# Side-chain swaps in a minibinder against a Nudix hydrolase domain

The target is a Nudix hydrolase domain-containing protein. The binding site combines a strand surface, rich in aromatic residues, with neighbouring loops, and an 82-residue minibinder meets it mainly through two helices. Every structure and outcome here is an in silico prediction, not a measurement.

Target sequence: MSNQLTDKVKFVQKVALIHEDKVLILKRSNDSQSRPGAWDLPGGNTEWPDLTQPTGNSHTADIVREVEEETGLKINPEKFNDQSLVLFYTFFEPDIQRYSFNCGWRVLLSNDFDPNSIVISNEHTDQVWISLTELDQYDFGEPIGTYIKTIIRNALQRK

Starting binder: VSRKNKVAHYKDIGNMIVFFSKKSGKPPEEAKELLEILLEAYKEAIDDGDDEEDEEIIDSIIEQYEEFVENGDEEIEFEIEV

Modelled complex:
């Protein structure tokens, strides 16, 4: 479920989950309003903080929730820190007057992680683990999805 | 809406943008613009009728960010009275 900050601002978080030099990508549903059938990373729109709480890192809680919903994985919130941020990309969409804030995270999964344990949600139709050399074989819905390829390159090239 | 909670939320947004902008190497003027955009978007979303209070908080964050840039500090911790 997509939750924008306002009609004028969208804040998106995406996670490159890495296991043995491969990243998990998910195929968007053909019913999706944006980039139907294109490949994607787990993640989505950041929700507004709960005003009834003295919140801390609300964006971290959002991305942990999104990853669990979309992949079944519970990621330790501490994995989202200054060492794991691999992209902060912003752009303005003049036709709808919207600023898009996009950040990409790199999360290295443990050596004993089971890559077959992924359980995708109804938002996606397929999953695959790809290496950097395979990246250009997949369509991420360009030009809008170009930043997702940048996240993947940054995540797989950095240690 | 509690002032304590609202201040915490504005500070979290401010901290997030400053942190992401520094890590990504954005020029300070661009980071300031992103701060203004996101803080104003939050104000519009909560729509709590306290425009003067919200503007006070936003202006304080922007002013503190400007001082942070001018002083050349490595880290910032926004301070807003509750």
């Amino acid at each position: 479920m997509s939750n924008q900050l306002t009609d004028k601002v969208k804040f998106v978080q995406k996670v490159a989950l890495i296991h043995e030099d491969k990243v998990l990508i998910l195929k968007r549903s053909n019913d999706s309003q944006s980039r139907p059938g294109a490949w994607d990373l787990p993640g989505g729109n950041t929700e507004w903080p709960d005003l009834t709480q003295p919140t801390g890192n609300s964006h971290t809680a959002d991305i942990v929730r999104e990853v669990e919903e979309e992949t079944g994985l519970k990621i330790n919130p501490e994995k989202f820190n200054d060492q794991s941020l691999v992209l902060f990309y912003t752009f303005f969409e003049p036709d709808i007057q919207r600023y898009s804030f996009n950040c990409g995270w790199r999360v290295l999964l443990s050596n004993d992680f089971d890559p077959n344990s992924i359980v995708i949600s109804n938002e996606h139709t397929d999953q695959v683990w790809i290496s950097l050399t395979e990246l250009d074989q997949y369509d991420f819905g360009e030009p809008i999805g170009t930043y997702i390829k940048t996240i993947i390159r940054n995540a797989l090239q950095r240690k | 809406v509690s002032r304590k909670n609202k201040v915490a939320h504005y500070k979290d947004i401010g901290n997030m943008i400053v942190f992401f902008s520094k890590k990504s190497g954005k020029p300070p003027e661009e980071a300031k613009e992103l701060l203004e955009i996101l803080l104003e978007a939050y104000k519009e979303a909560i729509d709590d009728g306290d425009d003067e209070e919200d503007e006070e908080i936003i202006d304080s964050i922007i002013e503190q960010y400007e001082e942070f840039v001018e002083n050349g500090d490595e880290e910032i911790e926004f301070e807003i009275e509750v």

The target's strands present Val9, Phe11, Phe88, Thr90, Tyr99 and Phe101, and a long loop runs from Trp48 to Ser58. Each mutant is built on the running best, initially the starting binder, and compared with it. All swaps are in the binder.

## 1. Leu34Phe and Ile46Leu

Consider Leu34Phe with Ile46Leu, a pair predicted to make little difference to binding. Both lie in helix 2. Phe34 covers target Phe88, Thr90 and Phe101 just as leucine does, and Leu46 keeps the contact with target Leu51. Exchanging one hydrophobic side chain for another finds no new partner, and the starting binder remains the running best.

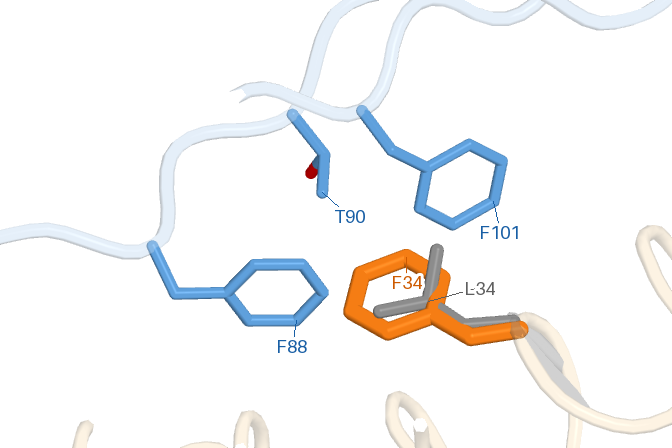
Leu34Phe beside target Phe88, Thr90 and Phe101, with the old side chain gray, the new one orange and target residues blue. Only one of the repeated predictions is pictured each time, with dashes for its possible hydrogen bonds; a bond that most other predictions lack is treated as absent in the text.

## 2. Leu38Tyr and Ala45Lys

The model suggests that Leu38Tyr with Ala45Lys raises affinity. In helix 2, Leu38 touches only target Phe11, whereas tyrosine also reaches Trp48 and Phe101. Lys45, like alanine, lies against target Trp48. In helix 1, Lys4 and Ala8 gain contact with target Pro54, and Asp12 hydrogen-bonds to the target's Asn57 backbone. A ring nestled among aromatics plausibly explains the gain, although neither swap is isolated. This mutant becomes the running best.

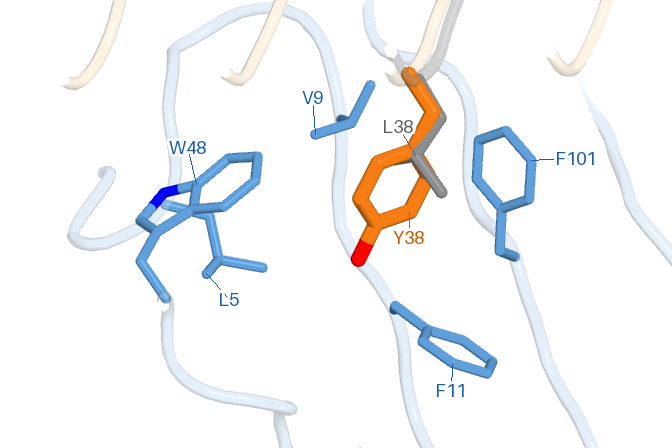
Leu38Tyr among target Val9, Phe11, Trp48 and Phe101.

## 3. Asp12Glu, Phe20Leu and Lys45Tyr

Under Asp12Glu, Phe20Leu and Lys45Tyr, the interface is expected to become stronger. Tyr45 adds target Leu51 to the Trp48 contact, its flat ring seemingly suiting this nonpolar stretch of loop. The helix 1 swaps shed contacts: Glu12 stays against target Gly56 and Ser58 without aspartate's backbone hydrogen bonds, and Leu20 keeps target Phe11, Leu85 and Phe88 but leaves His59, Cys103 and Trp105. The credit cannot be divided, and all three swaps enter the running best.

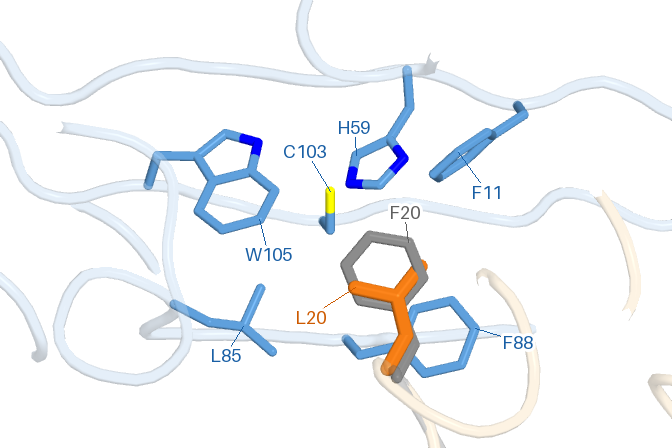
Phe20Leu beside target Phe11, His59, Leu85, Phe88, Cys103 and Trp105.

## 4. Ile37Leu and Tyr38Val

In our computational screen, Ile37Leu with Tyr38Val is predicted to weaken binding greatly. Tyr38 in the running best spans target Val9, Phe11, Trp48 and Phe101, while valine reaches only Phe101. Leu37 keeps target Tyr99 but trades Phe101 for Val9, and binder Leu34 also loses Phe101. The short valine probably leaves the aromatic cluster underfilled. Both swaps are discarded.

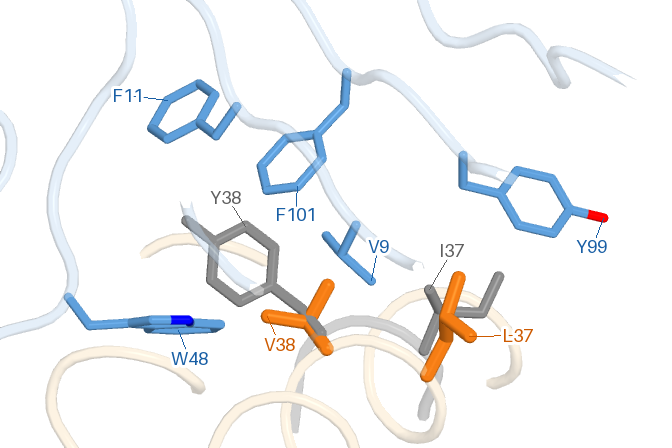
Tyr38Val and Ile37Leu facing target Val9, Phe11, Trp48, Tyr99 and Phe101.

## 5. His9Val and Ile13Leu

Next come His9Val and Ile13Leu in helix 1, which leave predicted binding about the same. Valine gives up histidine's hydrogen bond to the target's Gln53 backbone, but retains Pro49 and Leu51 and adds Pro54. Leu13 settles against target Trp48 and Pro49, where isoleucine only grazes Trp48. Added nonpolar contact may offset the lost bond. The running best is unchanged.

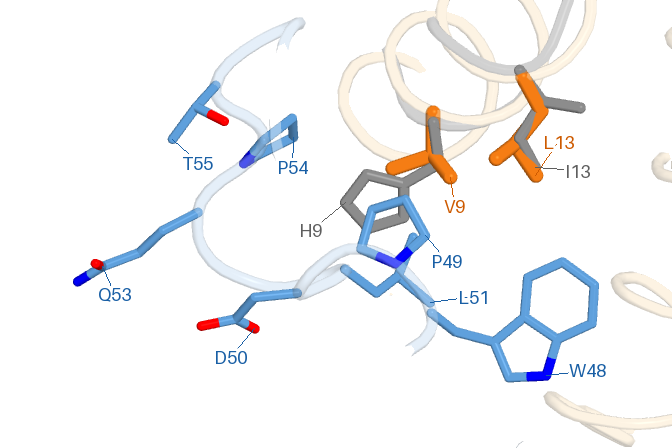
His9Val and Ile13Leu along the target loop from Trp48 to Thr55.

## 6. Asn5Thr, Glu33Tyr and Ile46Pro

The model suggests lower affinity with Asn5Thr, Glu33Tyr and Ile46Pro. Asn5, in helix 1, hydrogen-bonds to the backbone of target Leu51 and Thr52 and rests on Gln53 and Pro54; the shorter threonine merely brushes Leu51. Pro46, a poor residue for a helix, loses target Leu51. Tyr33 makes fuller contact with target Tyr99 than glutamate does, but the loosened hold on the loop apparently outweighs this. The mutant is dropped.

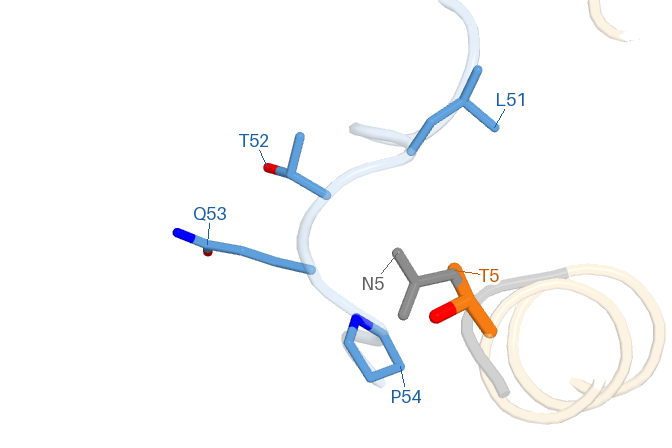
Asn5Thr beside target Leu51, Thr52, Gln53 and Pro54.

## 7. Tyr38Ala and Tyr42Phe

Under Tyr38Ala and Tyr42Phe, the modelled interface becomes far weaker. Phe42 preserves tyrosine's contacts with target Trp48, Pro49 and Leu51. Ala38, however, withdraws from the aromatic cluster, keeping only a faint touch on target Phe101, and binder Asn5 loses its bond to target Thr52. The missing ring at 38 is the likelier cause. Neither swap is kept.

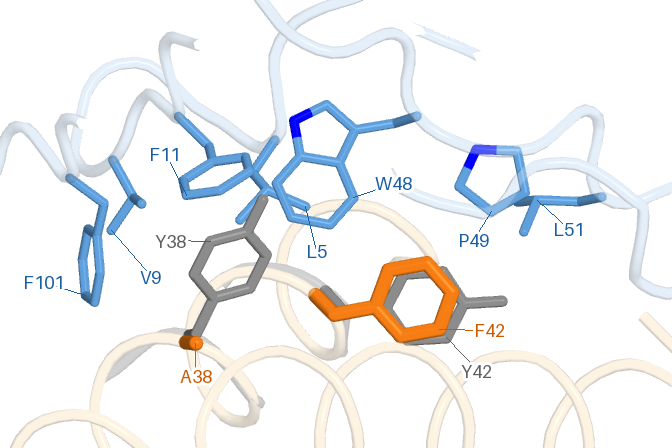
Tyr42Phe and Tyr38Ala near target Phe11, Trp48, Pro49, Leu51 and Phe101.

## 8. Ala8Ile, Glu33Pro and Leu34Gln

Our screen predicts much weaker binding for Ala8Ile, Glu33Pro and Leu34Gln. Ile8 meets target Pro54, as alanine does. Gln34 hydrogen-bonds to target Thr90 and keeps Phe101 but leaves Phe88, while Pro33 loses a marginal contact with target Tyr99. Binder Lys26 also releases target Phe88 and Thr90. A polar amide on this largely nonpolar surface, a proline disturbing helix 2, or both could be responsible. The running best stands.

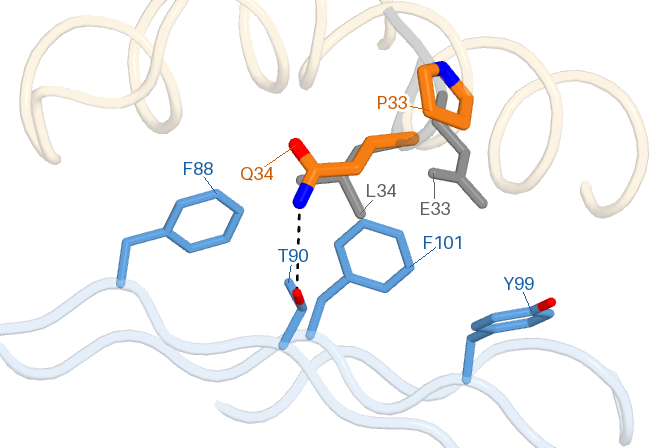
Leu34Gln and Glu33Pro beside target Phe88, Thr90, Tyr99 and Phe101.

## 9. His9Ala, Ile37Leu and Tyr38Ala

Turning to His9Ala, Ile37Leu and Tyr38Ala, predicted binding falls. Ala9 loses the bond to target Gln53 and only skims the loop, Ala38 scarcely reaches target Trp48 and Phe101, and Leu37 preserves isoleucine's contacts. The drop is smaller than in mutant 7, which shares Ala38, perhaps because binder Glu12, Ile13 and Tyr42 form new interactions with target Pro49. These swaps are set aside.

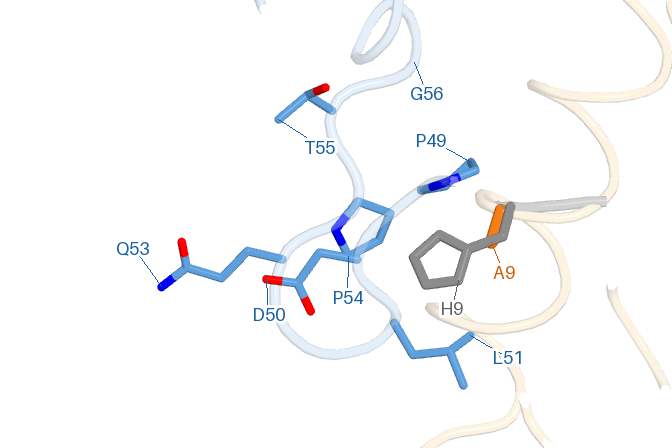
His9Ala beside target Pro49, Leu51, Gln53 and Pro54.

## 10. Lys4Arg, Glu33Tyr and Glu44Asp

The model suggests that Lys4Arg, Glu33Tyr and Glu44Asp leave affinity roughly where it was. Arg4 keeps lysine's charge and its contact with target Pro54, and neither acid at 44 engages the target steadily. Tyr33 again lies against target Tyr99 without evident benefit, which points to the other swaps as the source of the loss in mutant 6. Nothing is carried forward.

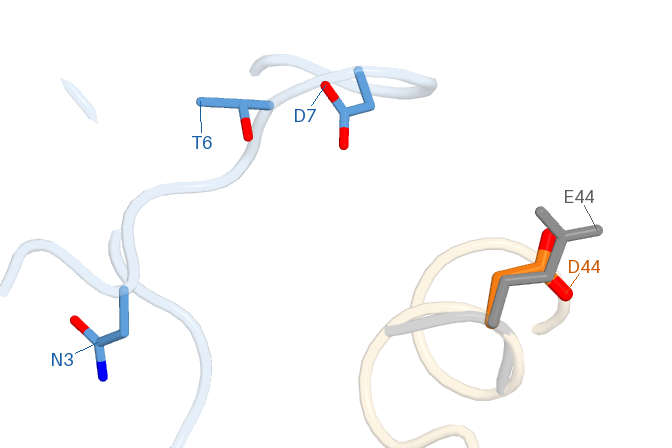
Glu44Asp near target Asn3, Thr6 and Asp7.

## 11. Asn5Gln and Tyr45Glu

With Asn5Gln and Tyr45Glu, the interface is expected to weaken. Glutamine retains the backbone bond to target Leu51 but loses Thr52, Gln53 and Pro54, suggesting that the amide's reach matters as well as its chemistry. Glu45 keeps target Trp48 but loses Leu51, and puts a charge beside nonpolar side chains. Either swap could account for the decline, and neither is retained.

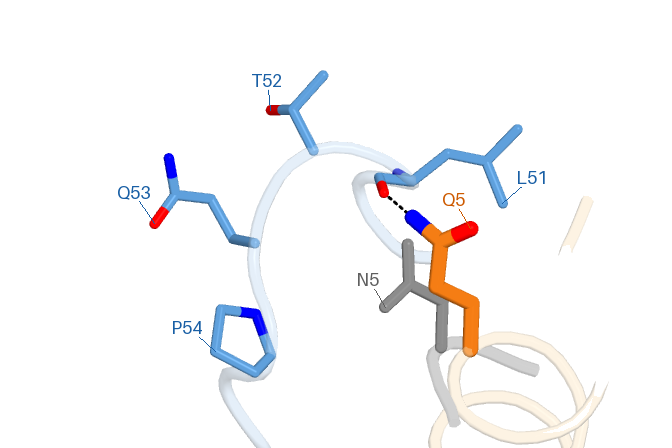
Asn5Gln beside target Leu51, Thr52, Gln53 and Pro54.

## 12. Tyr38Val and Tyr45Glu

In the computational screen, Tyr38Val with Tyr45Glu gives a large predicted loss of binding. Val38 touches target Trp48 and Phe101 but misses Val9 and Phe11, and Glu45 exchanges target Leu51 for Thr6. Binder Leu34 also slips off target Thr90 and Phe101. Valine at 38 accompanies a steep fall here and in mutant 4, with different partner swaps, strengthening the inference that this position needs bulk. The mutant is rejected.

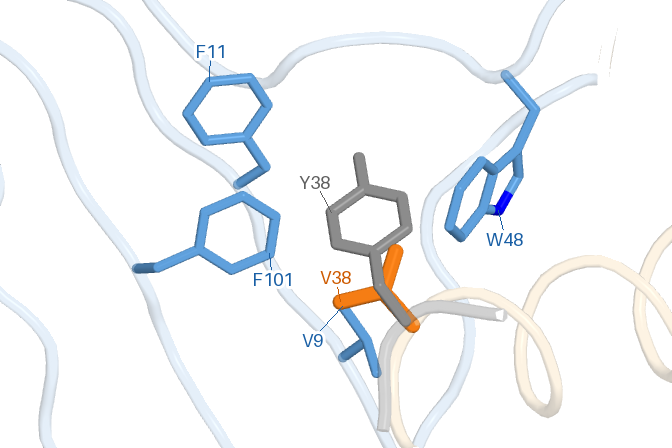
Tyr38Val among target Val9, Phe11, Trp48 and Phe101.

## 13. Phe19Tyr and Lys26Trp

Consider now Phe19Tyr and Lys26Trp, which are predicted to hurt binding. Tyr19, in helix 1, adds hydrogen bonds to the existing contact with target Asp82. In the loop between the helices, Trp26 lies on target Phe88 and Thr90 and bonds to the Phe88 backbone, replacing lysine's bond to Thr90. Binder Ser24 loses target Phe88, but the contacts offer no clear explanation for the outcome. The running best is retained.

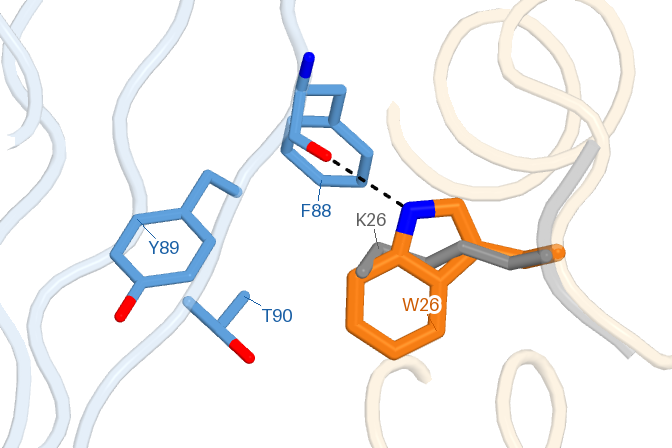
Lys26Trp beside target Phe88, Tyr89 and Thr90.

## 14. Phe19Leu and Tyr38Phe

The model suggests that Phe19Leu with Tyr38Phe lowers affinity. Leu19 all but loses phenylalanine's contact with target Asp82. Phe38 remains among target Phe11, Trp48 and Phe101, exchanging Val9 for Leu5. Because the ring survives, the loss may reflect the missing hydroxyl or the smaller residue at 19, and this pair cannot distinguish them. Neither swap is adopted.

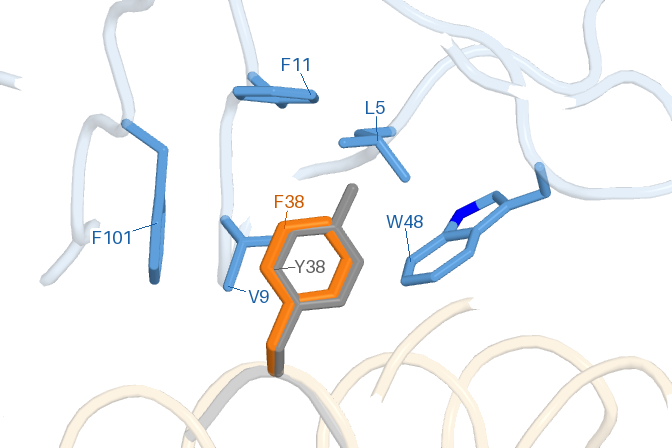
Tyr38Phe among target Leu5, Val9, Phe11, Trp48 and Phe101.

## 15. Glu12Gly, Glu33Asp and Glu44Asp

Under Glu12Gly, Glu33Asp and Glu44Asp, the computed interface is neither appreciably stronger nor weaker. Gly12 loses target Ser58 and hardly meets Gly56, Asp33 falls short of target Tyr99, and Asp44 forms a salt bridge with target Lys8. These peripheral changes may be individually minor or may cancel. The running best stays in place.

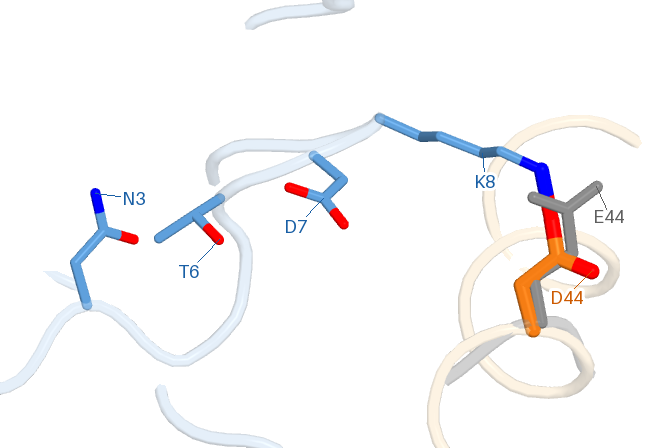
Glu44Asp near target Thr6, Asp7 and Lys8.

## The resulting design

The best design overall is mutant 3, which differs from the start by Asp12Glu, Phe20Leu, Leu38Tyr and Ala45Tyr. It is predicted to bind far better than the starting binder, and its interface is modelled with confidence.

Final binder: VSRKNKVAHYKEIGNMIVFLSKKSGKPPEEAKELLEIYLEAYKEYIDDGDDEEDEEIIDSIIEQYEEFVENGDEEIEFEIEV

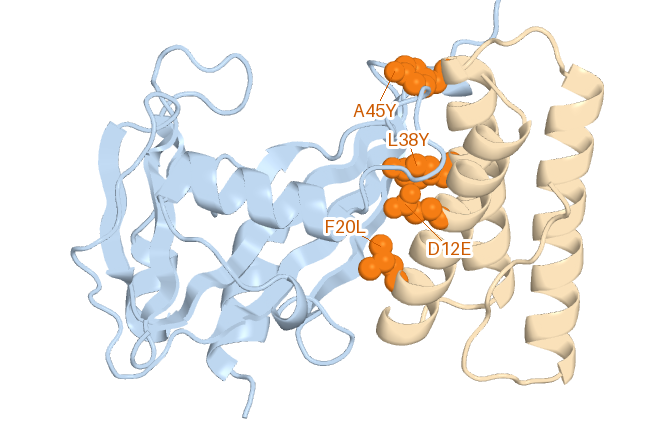
The final complex, with the target pale blue, the binder pale orange and side chains that differ from the start as orange spheres.

## What the target asks of a binder

The predictions most consistently favor a large aromatic residue at binder position 38, preferably tyrosine, spanning target Val9, Phe11, Trp48 and Phe101. Every mutant with valine or alanine there fares worse, usually by a wide margin. Around it, they favor hydrophobic cover of the target's strands: leucine or phenylalanine at binder position 34, isoleucine at 37 and leucine at 20.

Along the target's long loop, the predictions favor binder Asn5 for backbone hydrogen bonds, and rings at 42 and 45 against target Trp48 and Leu51. Binder positions 4, 12 and 44 appear tolerant, as does 9 if nonpolar contact is maintained.

Besides small residues at 38, the changes to avoid are prolines in helix 2, glutamine at 34, glutamate at 45 and replacement of Asn5, Phe19 or Lys26, although each is tested only alongside other swaps. An added hydrogen bond or salt bridge does not by itself ensure better predicted binding.